# Editing a minibinder against a Flavobacteriaceae transposase

The target is a transposase from Flavobacteriaceae, or possibly one domain of it.

Target sequence: MELSLDLLRFILPELLVSHFTIASHEIEKGTLHLYFEEKKDTPREEKHRILIAHGFHKELVVQDFPLRGKNVYLHIKRRRWLDKTTGQAVHRNWDLVAQGTRMTVEFAAFLKVLSQYQD

Starting binder sequence: MSYQQDYNVLKELLSRVSREVEIQGGKDPRMVEIYYQLRELVRMGEEGDPDFQREVEKFRRENPDYLINLVTDALIRENQ

Co-folded model of the target and the binder:
Amino acid sequence: MELSLDLLRFILPELLVSHFTIASHEIEKGTLHLYFEEKKDTPREEKHRILIAHGFHKELVVQDFPLRGKNVYLHIKRRRWLDKTTGQAVHRNWDLVAQGTRMTVEFAAFLKVLSQYQD
Amino acid sequence: MSYQQDYNVLKELLSRVSREVEIQGGKDPRMVEIYYQLRELVRMGEEGDPDFQREVEKFRRENPDYLINLVTDALIRENQ
């Protein structure tokens, strides 16, 4: 049975739905895999820069958080941008995105994972 | 989401939660509580209650982790 995109958007954390698109999903041996790509809109905190798309960071895989089903994996592709003026690589600051949101222990842990970049 | 989109999603969710409550024989009190909350939300949506979308947002905000786990577990079971 295929998942309704509207149902998925309804049950997933607002931060994820607001900033990522659901690119695909699969179910294999009782395990649900959801694949997310960060939306193309550039980080608002960097709106003073001239940014161009620069691909994606290494895929991040998150298990059992915030999805406590234990058989769910989130595959998250976060975007990179290049500042044309400085030549610097730029990524979204998820702490700033989450400002004003009520912080649970689970949400704080997810935010930490989402903020981990390997460079 | 529009009023109609919320209403359609809640009907789908109610159907799935209702099935899960039957499978478990009503032994999970939190799931039964969510089932009755969903019944009330669907009723509000059918009647055009002016508070409908506000109550939907409250429900979504109050049940994020439990609802996600409940629905995803049910979906995985159905697709074995």
């Amino acid at each position: 049975m295929e998942l309704s995109l509207d149902l998925l958007r309804f049950i997933l954390p607002e931060l994820l739905v607001s900033h990522f698109t659901i690119a695909s999903h699969e179910i294999e041996k009782g395990t649900l895999h959801l694949y997310f790509e960060e939306k193309k809109d550039t980080p608002r905190e960097e709106k003073h820069r001239i940014l161009i798309a620069h691909g994606f960071h290494k895929e991040l895989v998150v298990q059992d958080f915030p999805l406590r089903g234990k058989n769910v994996y989130l595959h998250i592709k976060r975007r990179r941008w290049l500042d044309k003026t400085t030549g610097q690589a730029v990524h979204r600051n998820w702490d700033l995105v989450a400002q004003g949101t009520r912080m649970t222990v689970e949400f704080a842990a997810f935010l930490k994972v989402l903020s981990q970049y390997q460079d | 989401m529009s009023y109609q989109q919320d209403y359609n999603v809640l009907k789908e969710l109610l159907s799935r939660v209702s099935r899960e409550v039957e499978i478990q024989g009503g032994k999970d009190p939190r799931m039964v509580e969510i089932y009755y909350q969903l019944r009330e939300l669907v009723r509000m949506g059918e009647e055009g209650d002016p508070d409908f979308q506000r109550e939907v947002e409250k429900f979504r905000r109050e049940n994020p982790d439990y609802l996600i786990n409940l629905v995803t577990d049910a979906l995985i079971r159905e697709n074995q």

All structures and binding outcomes here are computational estimates, and none has been measured.

## Step 1: R16I

Binder Arg16, in helix 1, rests against the target's Met1. What happens when it becomes isoleucine?

Prediction: Computed affinity is much higher, and this variant replaces the starting design as the reference, the best design so far, on which each edit is made and judged. Ile16 still touches target Met1, while binder Glu12 gains a hydrogen bond to the backbone of target Ser4, and binder Val71 and Leu75 reach target Leu3 and Ile27, respectively. A compact nonpolar side chain probably suits methionine better than a charged one and lets its neighbors settle closer.

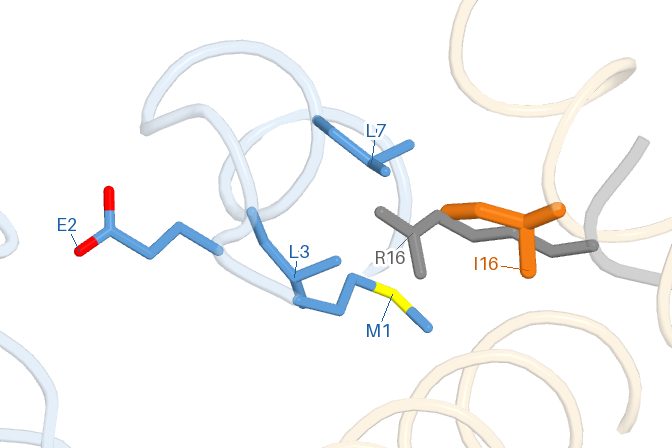
R16I beside target Met1, Glu2, Leu3 and Leu7, with the old side chain gray, the new one orange and target residues blue. Only one of the repeated predictions is pictured each time, with dashes for its possible hydrogen bonds; some don't hold up in repeat predictions, and the text doesn't count them.

## Step 2: L67Y

In helix 3, binder Leu67 lies against target Ile11. How does a tyrosine fare here?

Prediction: The edit is computed to be strongly unfavorable, so Leu67 stays. The variant cannot be placed reliably on the target, leaving its contacts unknown. The larger, rigid ring may not fit the space that leucine fills.

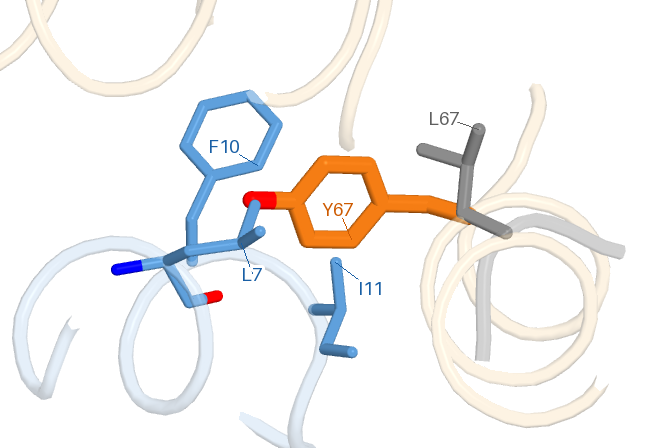
L67Y laid onto the earlier design's pose, with target Leu7, Phe10 and Ile11.

## Step 3: L13I

Binder Leu13, in helix 1, touches target Leu7. Does it matter if its isomer, isoleucine, takes over?

Prediction: Predicted affinity is lower, and the reference keeps leucine. Ile13 touches target Leu7 and Phe10, but binder Leu75 loses target Leu32. Branching nearer the backbone may shift how the helices sit, at a cost elsewhere in the interface.

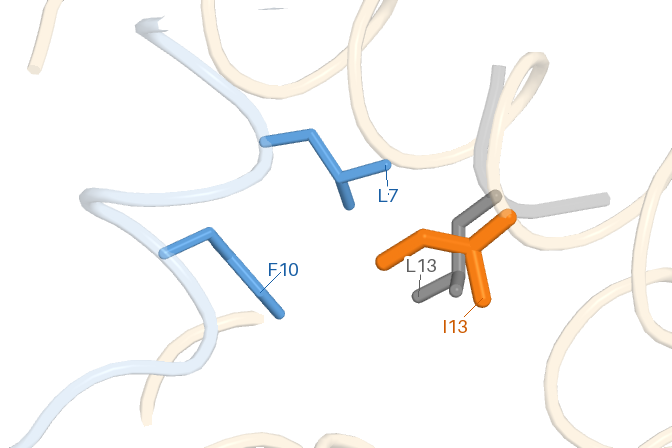
L13I next to target Leu7 and Phe10.

## Step 4: Q80T

Gln80 ends the binder in a loop and has no lasting contact with the target. What does threonine do there?

Prediction: Modelled affinity is about the same, and the edit is not kept. Thr80 only grazes target Gly30, probably too lightly to matter.

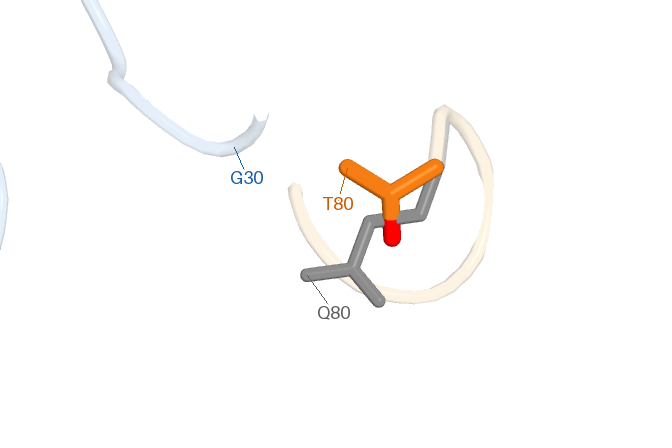
Q80T near target Gly30.

## Step 5: M1Q

At the other end of the chain, the binder's own Met1 sits in a loop against target Asp6. What follows from making it glutamine?

Prediction: The edit is computed to be neutral, so the reference stands. Gln1 finds no stable partner on the target, which suggests that the original contact contributes little.

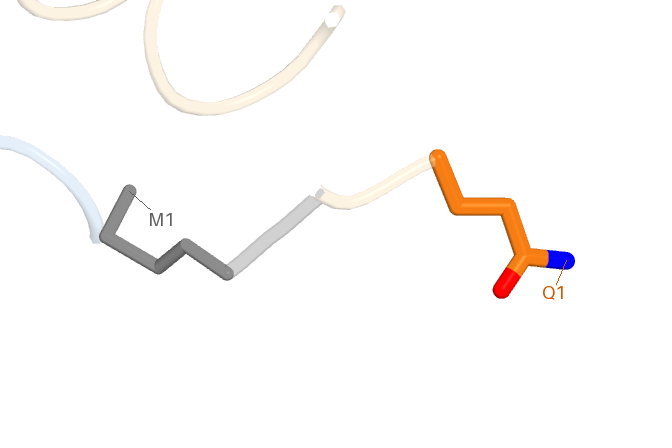
M1Q, with the old binder laid onto the new pose and no target residue close enough to draw.

## Step 6: R19K

Binder Arg19, in helix 1, just brushes target Met1. How does lysine, also positively charged, compare?

Prediction: Expected affinity hardly moves, and Arg19 remains. Lys19 makes no persistent target contact, so this position seems to lie at the fringe of the site.

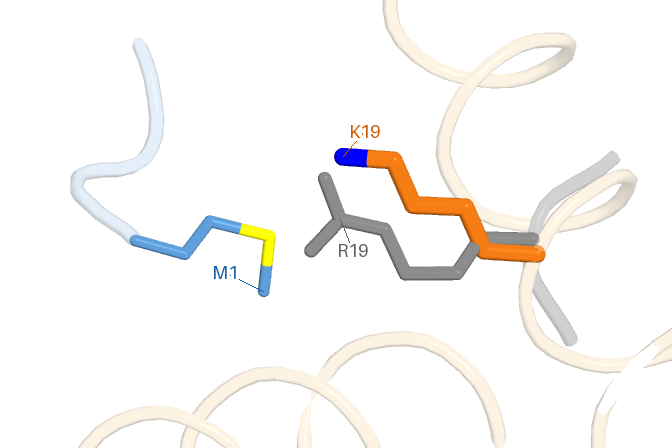
R19K with target Met1.

## Step 7: I68Y

Binder Ile68, in helix 3, sits among target Ile11, Leu12, Pro66 and Leu67. What is the effect of a tyrosine here?

Prediction: Predicted affinity is higher, and I68Y joins the reference. Tyr68 keeps target Ile11 and Leu12, contacts target Phe65 and Arg68, and hydrogen-bonds to target Asp64. Binder Thr72 also gains a hydrogen bond to target Lys70. Tyrosine plausibly suits a mixed surface, offering a ring to the nonpolar residues and a hydroxyl to the carboxylate.

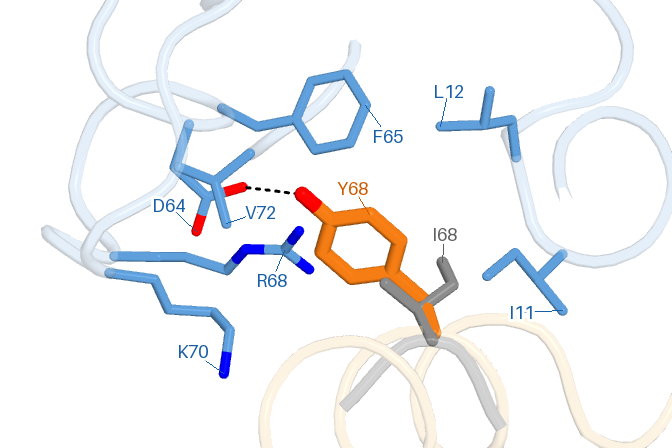
I68Y among target Ile11, Leu12, Asp64, Phe65, Arg68 and Lys70.

## Step 8: R60E

From helix 3, binder Arg60 hydrogen-bonds to the backbone of target Arg9, Phe10 and Leu12, and also leans on that phenylalanine. What if glutamate reverses its charge?

Prediction: Computed affinity is far lower, and the reference retains Arg60. No trustworthy bound arrangement emerges for the variant. Glutamate cannot donate hydrogen bonds to backbone carbonyls as arginine does, and nearby target Glu14 may repel it.

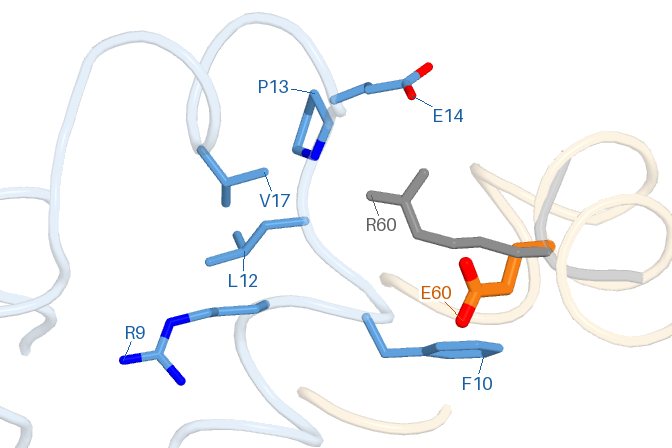
R60E laid onto the earlier design's pose, with target Arg9, Phe10, Leu12 and Glu14.

## Step 9: P64Q

Binder Pro64, in helix 3, makes only glancing contact with target Ile11. How does the design respond to glutamine?

Prediction: The edit is computed to be favorable and is carried into the reference. Gln64 hydrogen-bonds to the backbone of target Ile11 and lies along target Ile11, Leu12 and Pro13. Its longer side chain apparently spans a gap that proline leaves, bringing an amide to the target's main chain.

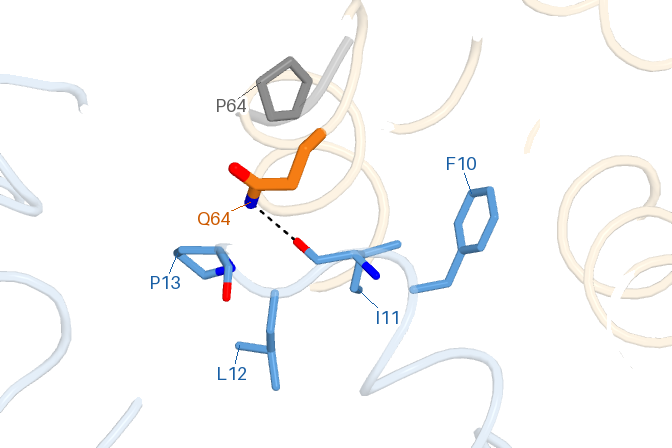
P64Q beside target Phe10, Ile11, Leu12 and Pro13.

## Step 10: Y68F

Binder Tyr68 now touches target Ile11, Leu12 and Phe65 and hydrogen-bonds to target Asp64. What happens with phenylalanine, the same ring without the hydroxyl?

Prediction: Modelled affinity is lower, so Tyr68 stays. Phe68 contacts target Ile11, Leu12 and Val72, with no bond to Asp64. Binder Gln64 moves its hydrogen bond from the backbone of target Ile11 to that of Leu12 and loses packing, while binder Ile76 and Asn79 gain contacts. The hydroxyl probably matters both for its own bond and for positioning the ring.

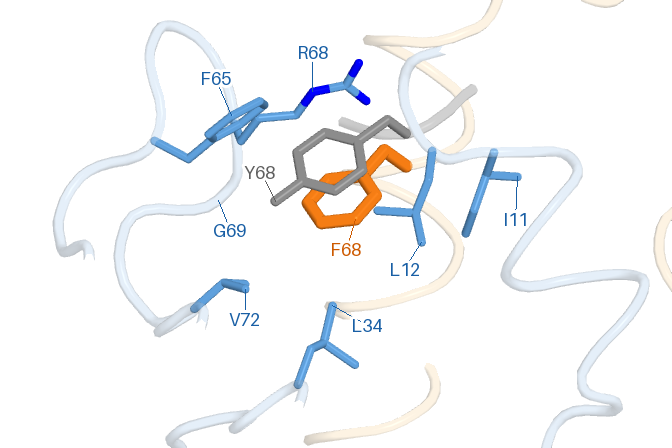
Y68F among target Ile11, Leu12, Phe65 and Val72.

## Step 11: L10M

Binder Leu10, in helix 1, scarcely reaches target Phe10. What difference does the longer, more flexible methionine make?

Prediction: Predicted affinity is essentially unchanged, and Leu10 is kept. Met10 does settle against target Phe10, but the cost of ordering a flexible side chain may offset that contact.

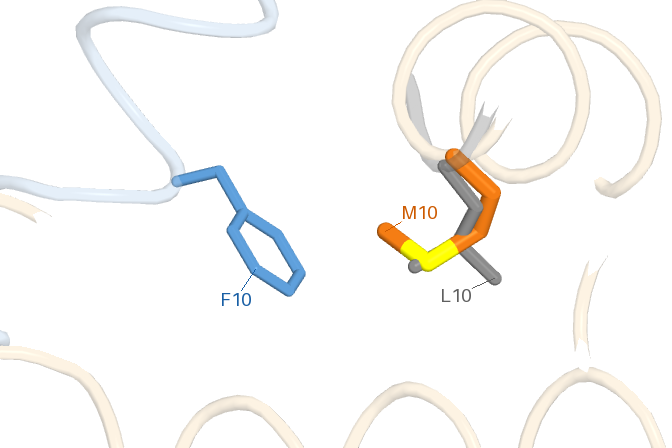
L10M next to target Phe10.

## Step 12: D65N

Binder Asp65, in helix 3, forms a salt bridge with target Arg68. What comes of swapping it for uncharged asparagine?

Prediction: Computed affinity stays about level, leaving the reference as it is. Asn65 loses the bridge and holds no other steady target contact. Salt bridges exposed to water often contribute little net energy, which may be the case here.

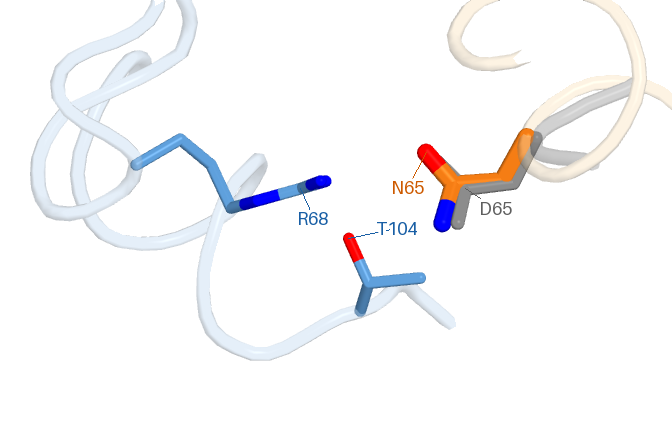
D65N with target Arg68 and Thr104.

## Step 13: V9Y

Binder Val9, in helix 1, meets Asp6, Leu7 and Phe10 on a target helix. How does tyrosine do in its place?

Prediction: Expected affinity is much lower, and Val9 remains. Tyr9 touches the same residues, but binder Glu12 loses a hydrogen bond to target Ser4, and binder Met1 and Phe59 part from target Asp6 and Phe10, respectively. Binder Leu10 and Ile76 gain contacts, while binder Asp65 comes close to the like-charged target Glu106. The bulky ring probably forces the binder to sit differently.

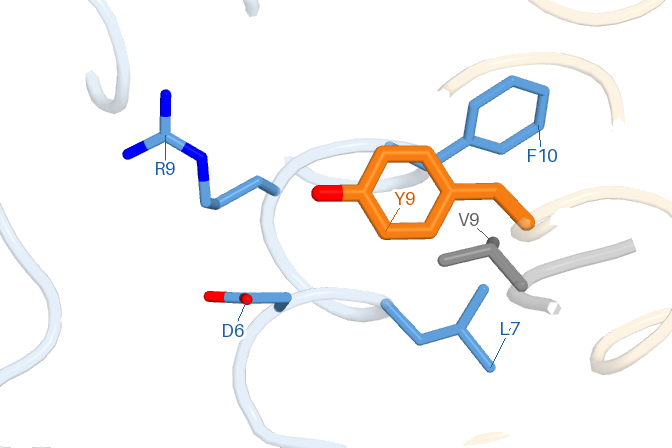
V9Y beside target Asp6, Leu7, Arg9 and Phe10.

## Step 14: Y68E

Binder Tyr68 bonds to target Asp64 while resting on target Ile11, Leu12 and Phe65. What does a negatively charged glutamate do here?

Prediction: The edit is computed to be unfavorable and is dropped. Glu68 touches target Leu12, Pro66 and Leu67, and binder Asp65 loses its salt bridge to target Arg68. Glutamate likely covers the nonpolar surface poorly and makes an unsuitable partner for an aspartate.

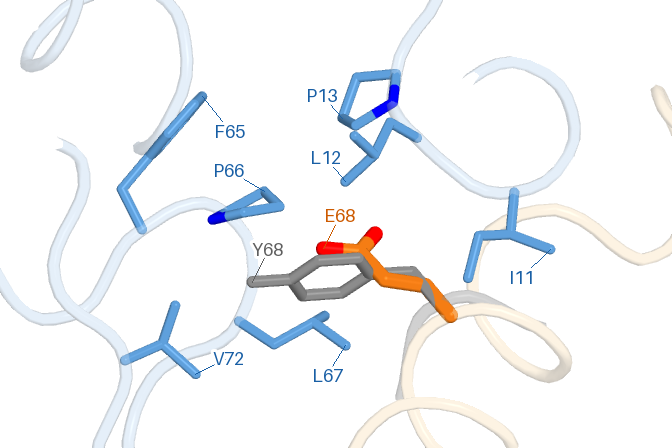
Y68E among target Ile11, Leu12, Phe65, Pro66 and Leu67.

## Step 15: Y68V

Binder Tyr68 extends from target Ile11 and Leu12 to Phe65 and Asp64. How does a small, nonpolar valine compare?

Prediction: Valine gives lower predicted affinity, so the reference keeps tyrosine. Val68 touches only target Ile11 and Leu67, and binder Gln64 loses its packing against target Leu12 and Pro13, though it gains a bond to the Leu12 backbone. Nonpolar character seems insufficient without tyrosine's reach and hydroxyl.

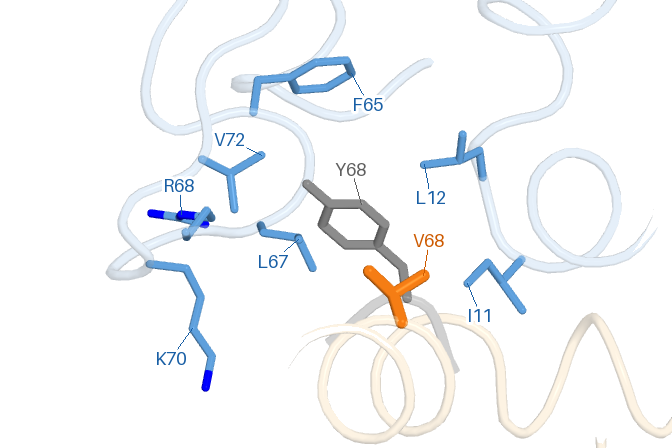
Y68V with target Ile11, Leu12, Phe65 and Leu67.

## Step 16: Q64M

Binder Gln64 runs along target Ile11, Leu12 and Pro13, hydrogen-bonding to the Ile11 backbone. What if methionine, similar in length but nonpolar, replaces it?

Prediction: Modelled affinity is lower, and Gln64 stays. Met64 preserves the packing but not the hydrogen bond, and binder Asn69 also loses its bond to target Lys70. This suggests that glutamine's amide matters beyond the space it fills.

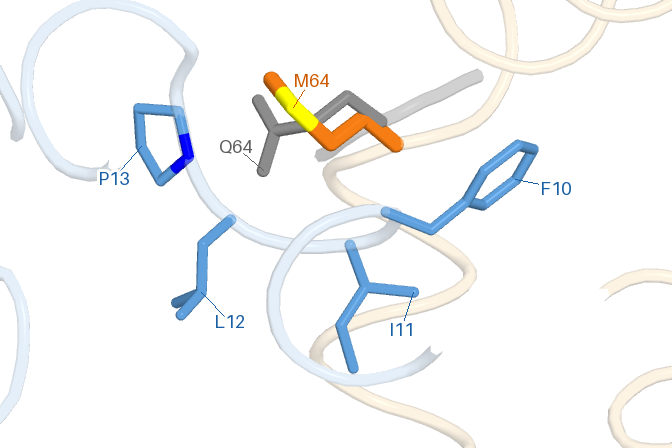
Q64M alongside target Phe10, Ile11, Leu12 and Pro13.

## Step 17: Y68K

The target partners of binder Tyr68 are the acidic Asp64 and the nonpolar Ile11, Leu12 and Phe65. How does a positively charged lysine fare among them?

Prediction: Lysine is computed to be highly unfavorable and is not adopted. Lys68 merely skims target Ile11 and forms no salt bridge with Asp64. Binder Gln64 shifts its bond from the backbone of target Ile11 to that of Leu12 and loses packing. The nonpolar patch is probably left uncovered, and target Arg68 may repel the new charge.

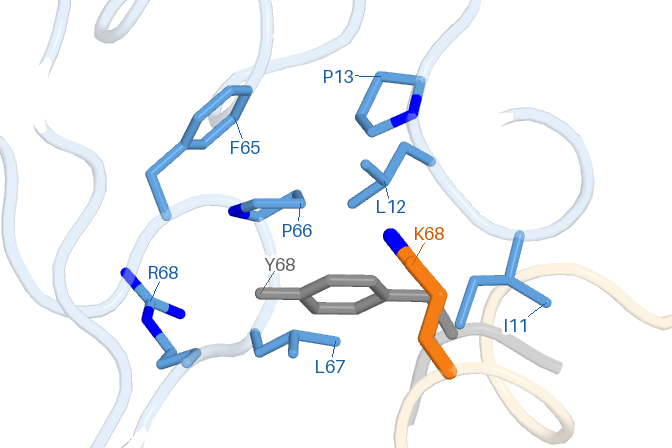
Y68K near target Ile11, Leu12, Phe65 and Arg68.

## The final design: R16I+P64Q+I68Y

The best design of the series is the reference set in step 9, whose predicted affinity is far higher than that of the starting binder.

Final binder sequence: MSYQQDYNVLKELLSIVSREVEIQGGKDPRMVEIYYQLRELVRMGEEGDPDFQREVEKFRRENQDYLYNLVTDALIRENQ

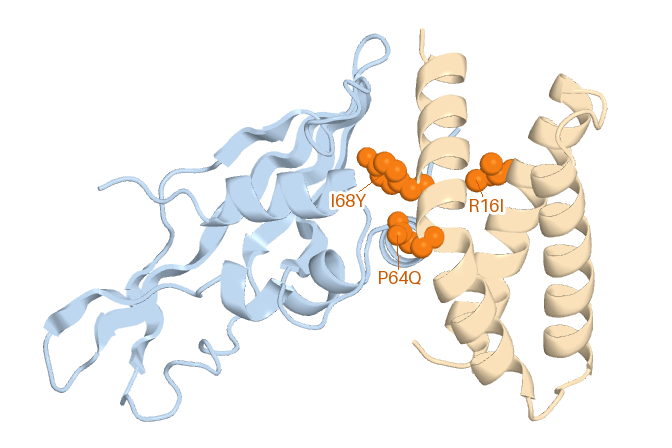
The whole final complex, with the target pale blue, the binder pale orange and the side chains of R16I+P64Q+I68Y as orange spheres.

## What this target wants from a binder

On binder helix 1, the predictions favor aliphatic side chains of particular shapes: Val9 and Leu13 against target Leu7 and Phe10, and Ile16 against target Met1.

On binder helix 3, they favor leucine at 67 and side chains that combine packing with hydrogen-bond donation. Arg60 and Gln64 bond to the target backbone between Arg9 and Leu12, while Tyr68 covers target Ile11, Leu12 and Phe65 and reaches Asp64. Binder Val71, Leu75 and Ile76 extend the modelled nonpolar face, although no step tests them.

The predictions most strongly disfavor tyrosine at binder positions 9 and 67, glutamate at 60 and lysine at 68. They also disfavor isoleucine at 13, losing the amide at 64, and every other tested alternative to Tyr68. The edits tried at binder positions 1, 10, 19, 65 and 80 leave computed affinity about the same, even where a contact appears or disappears.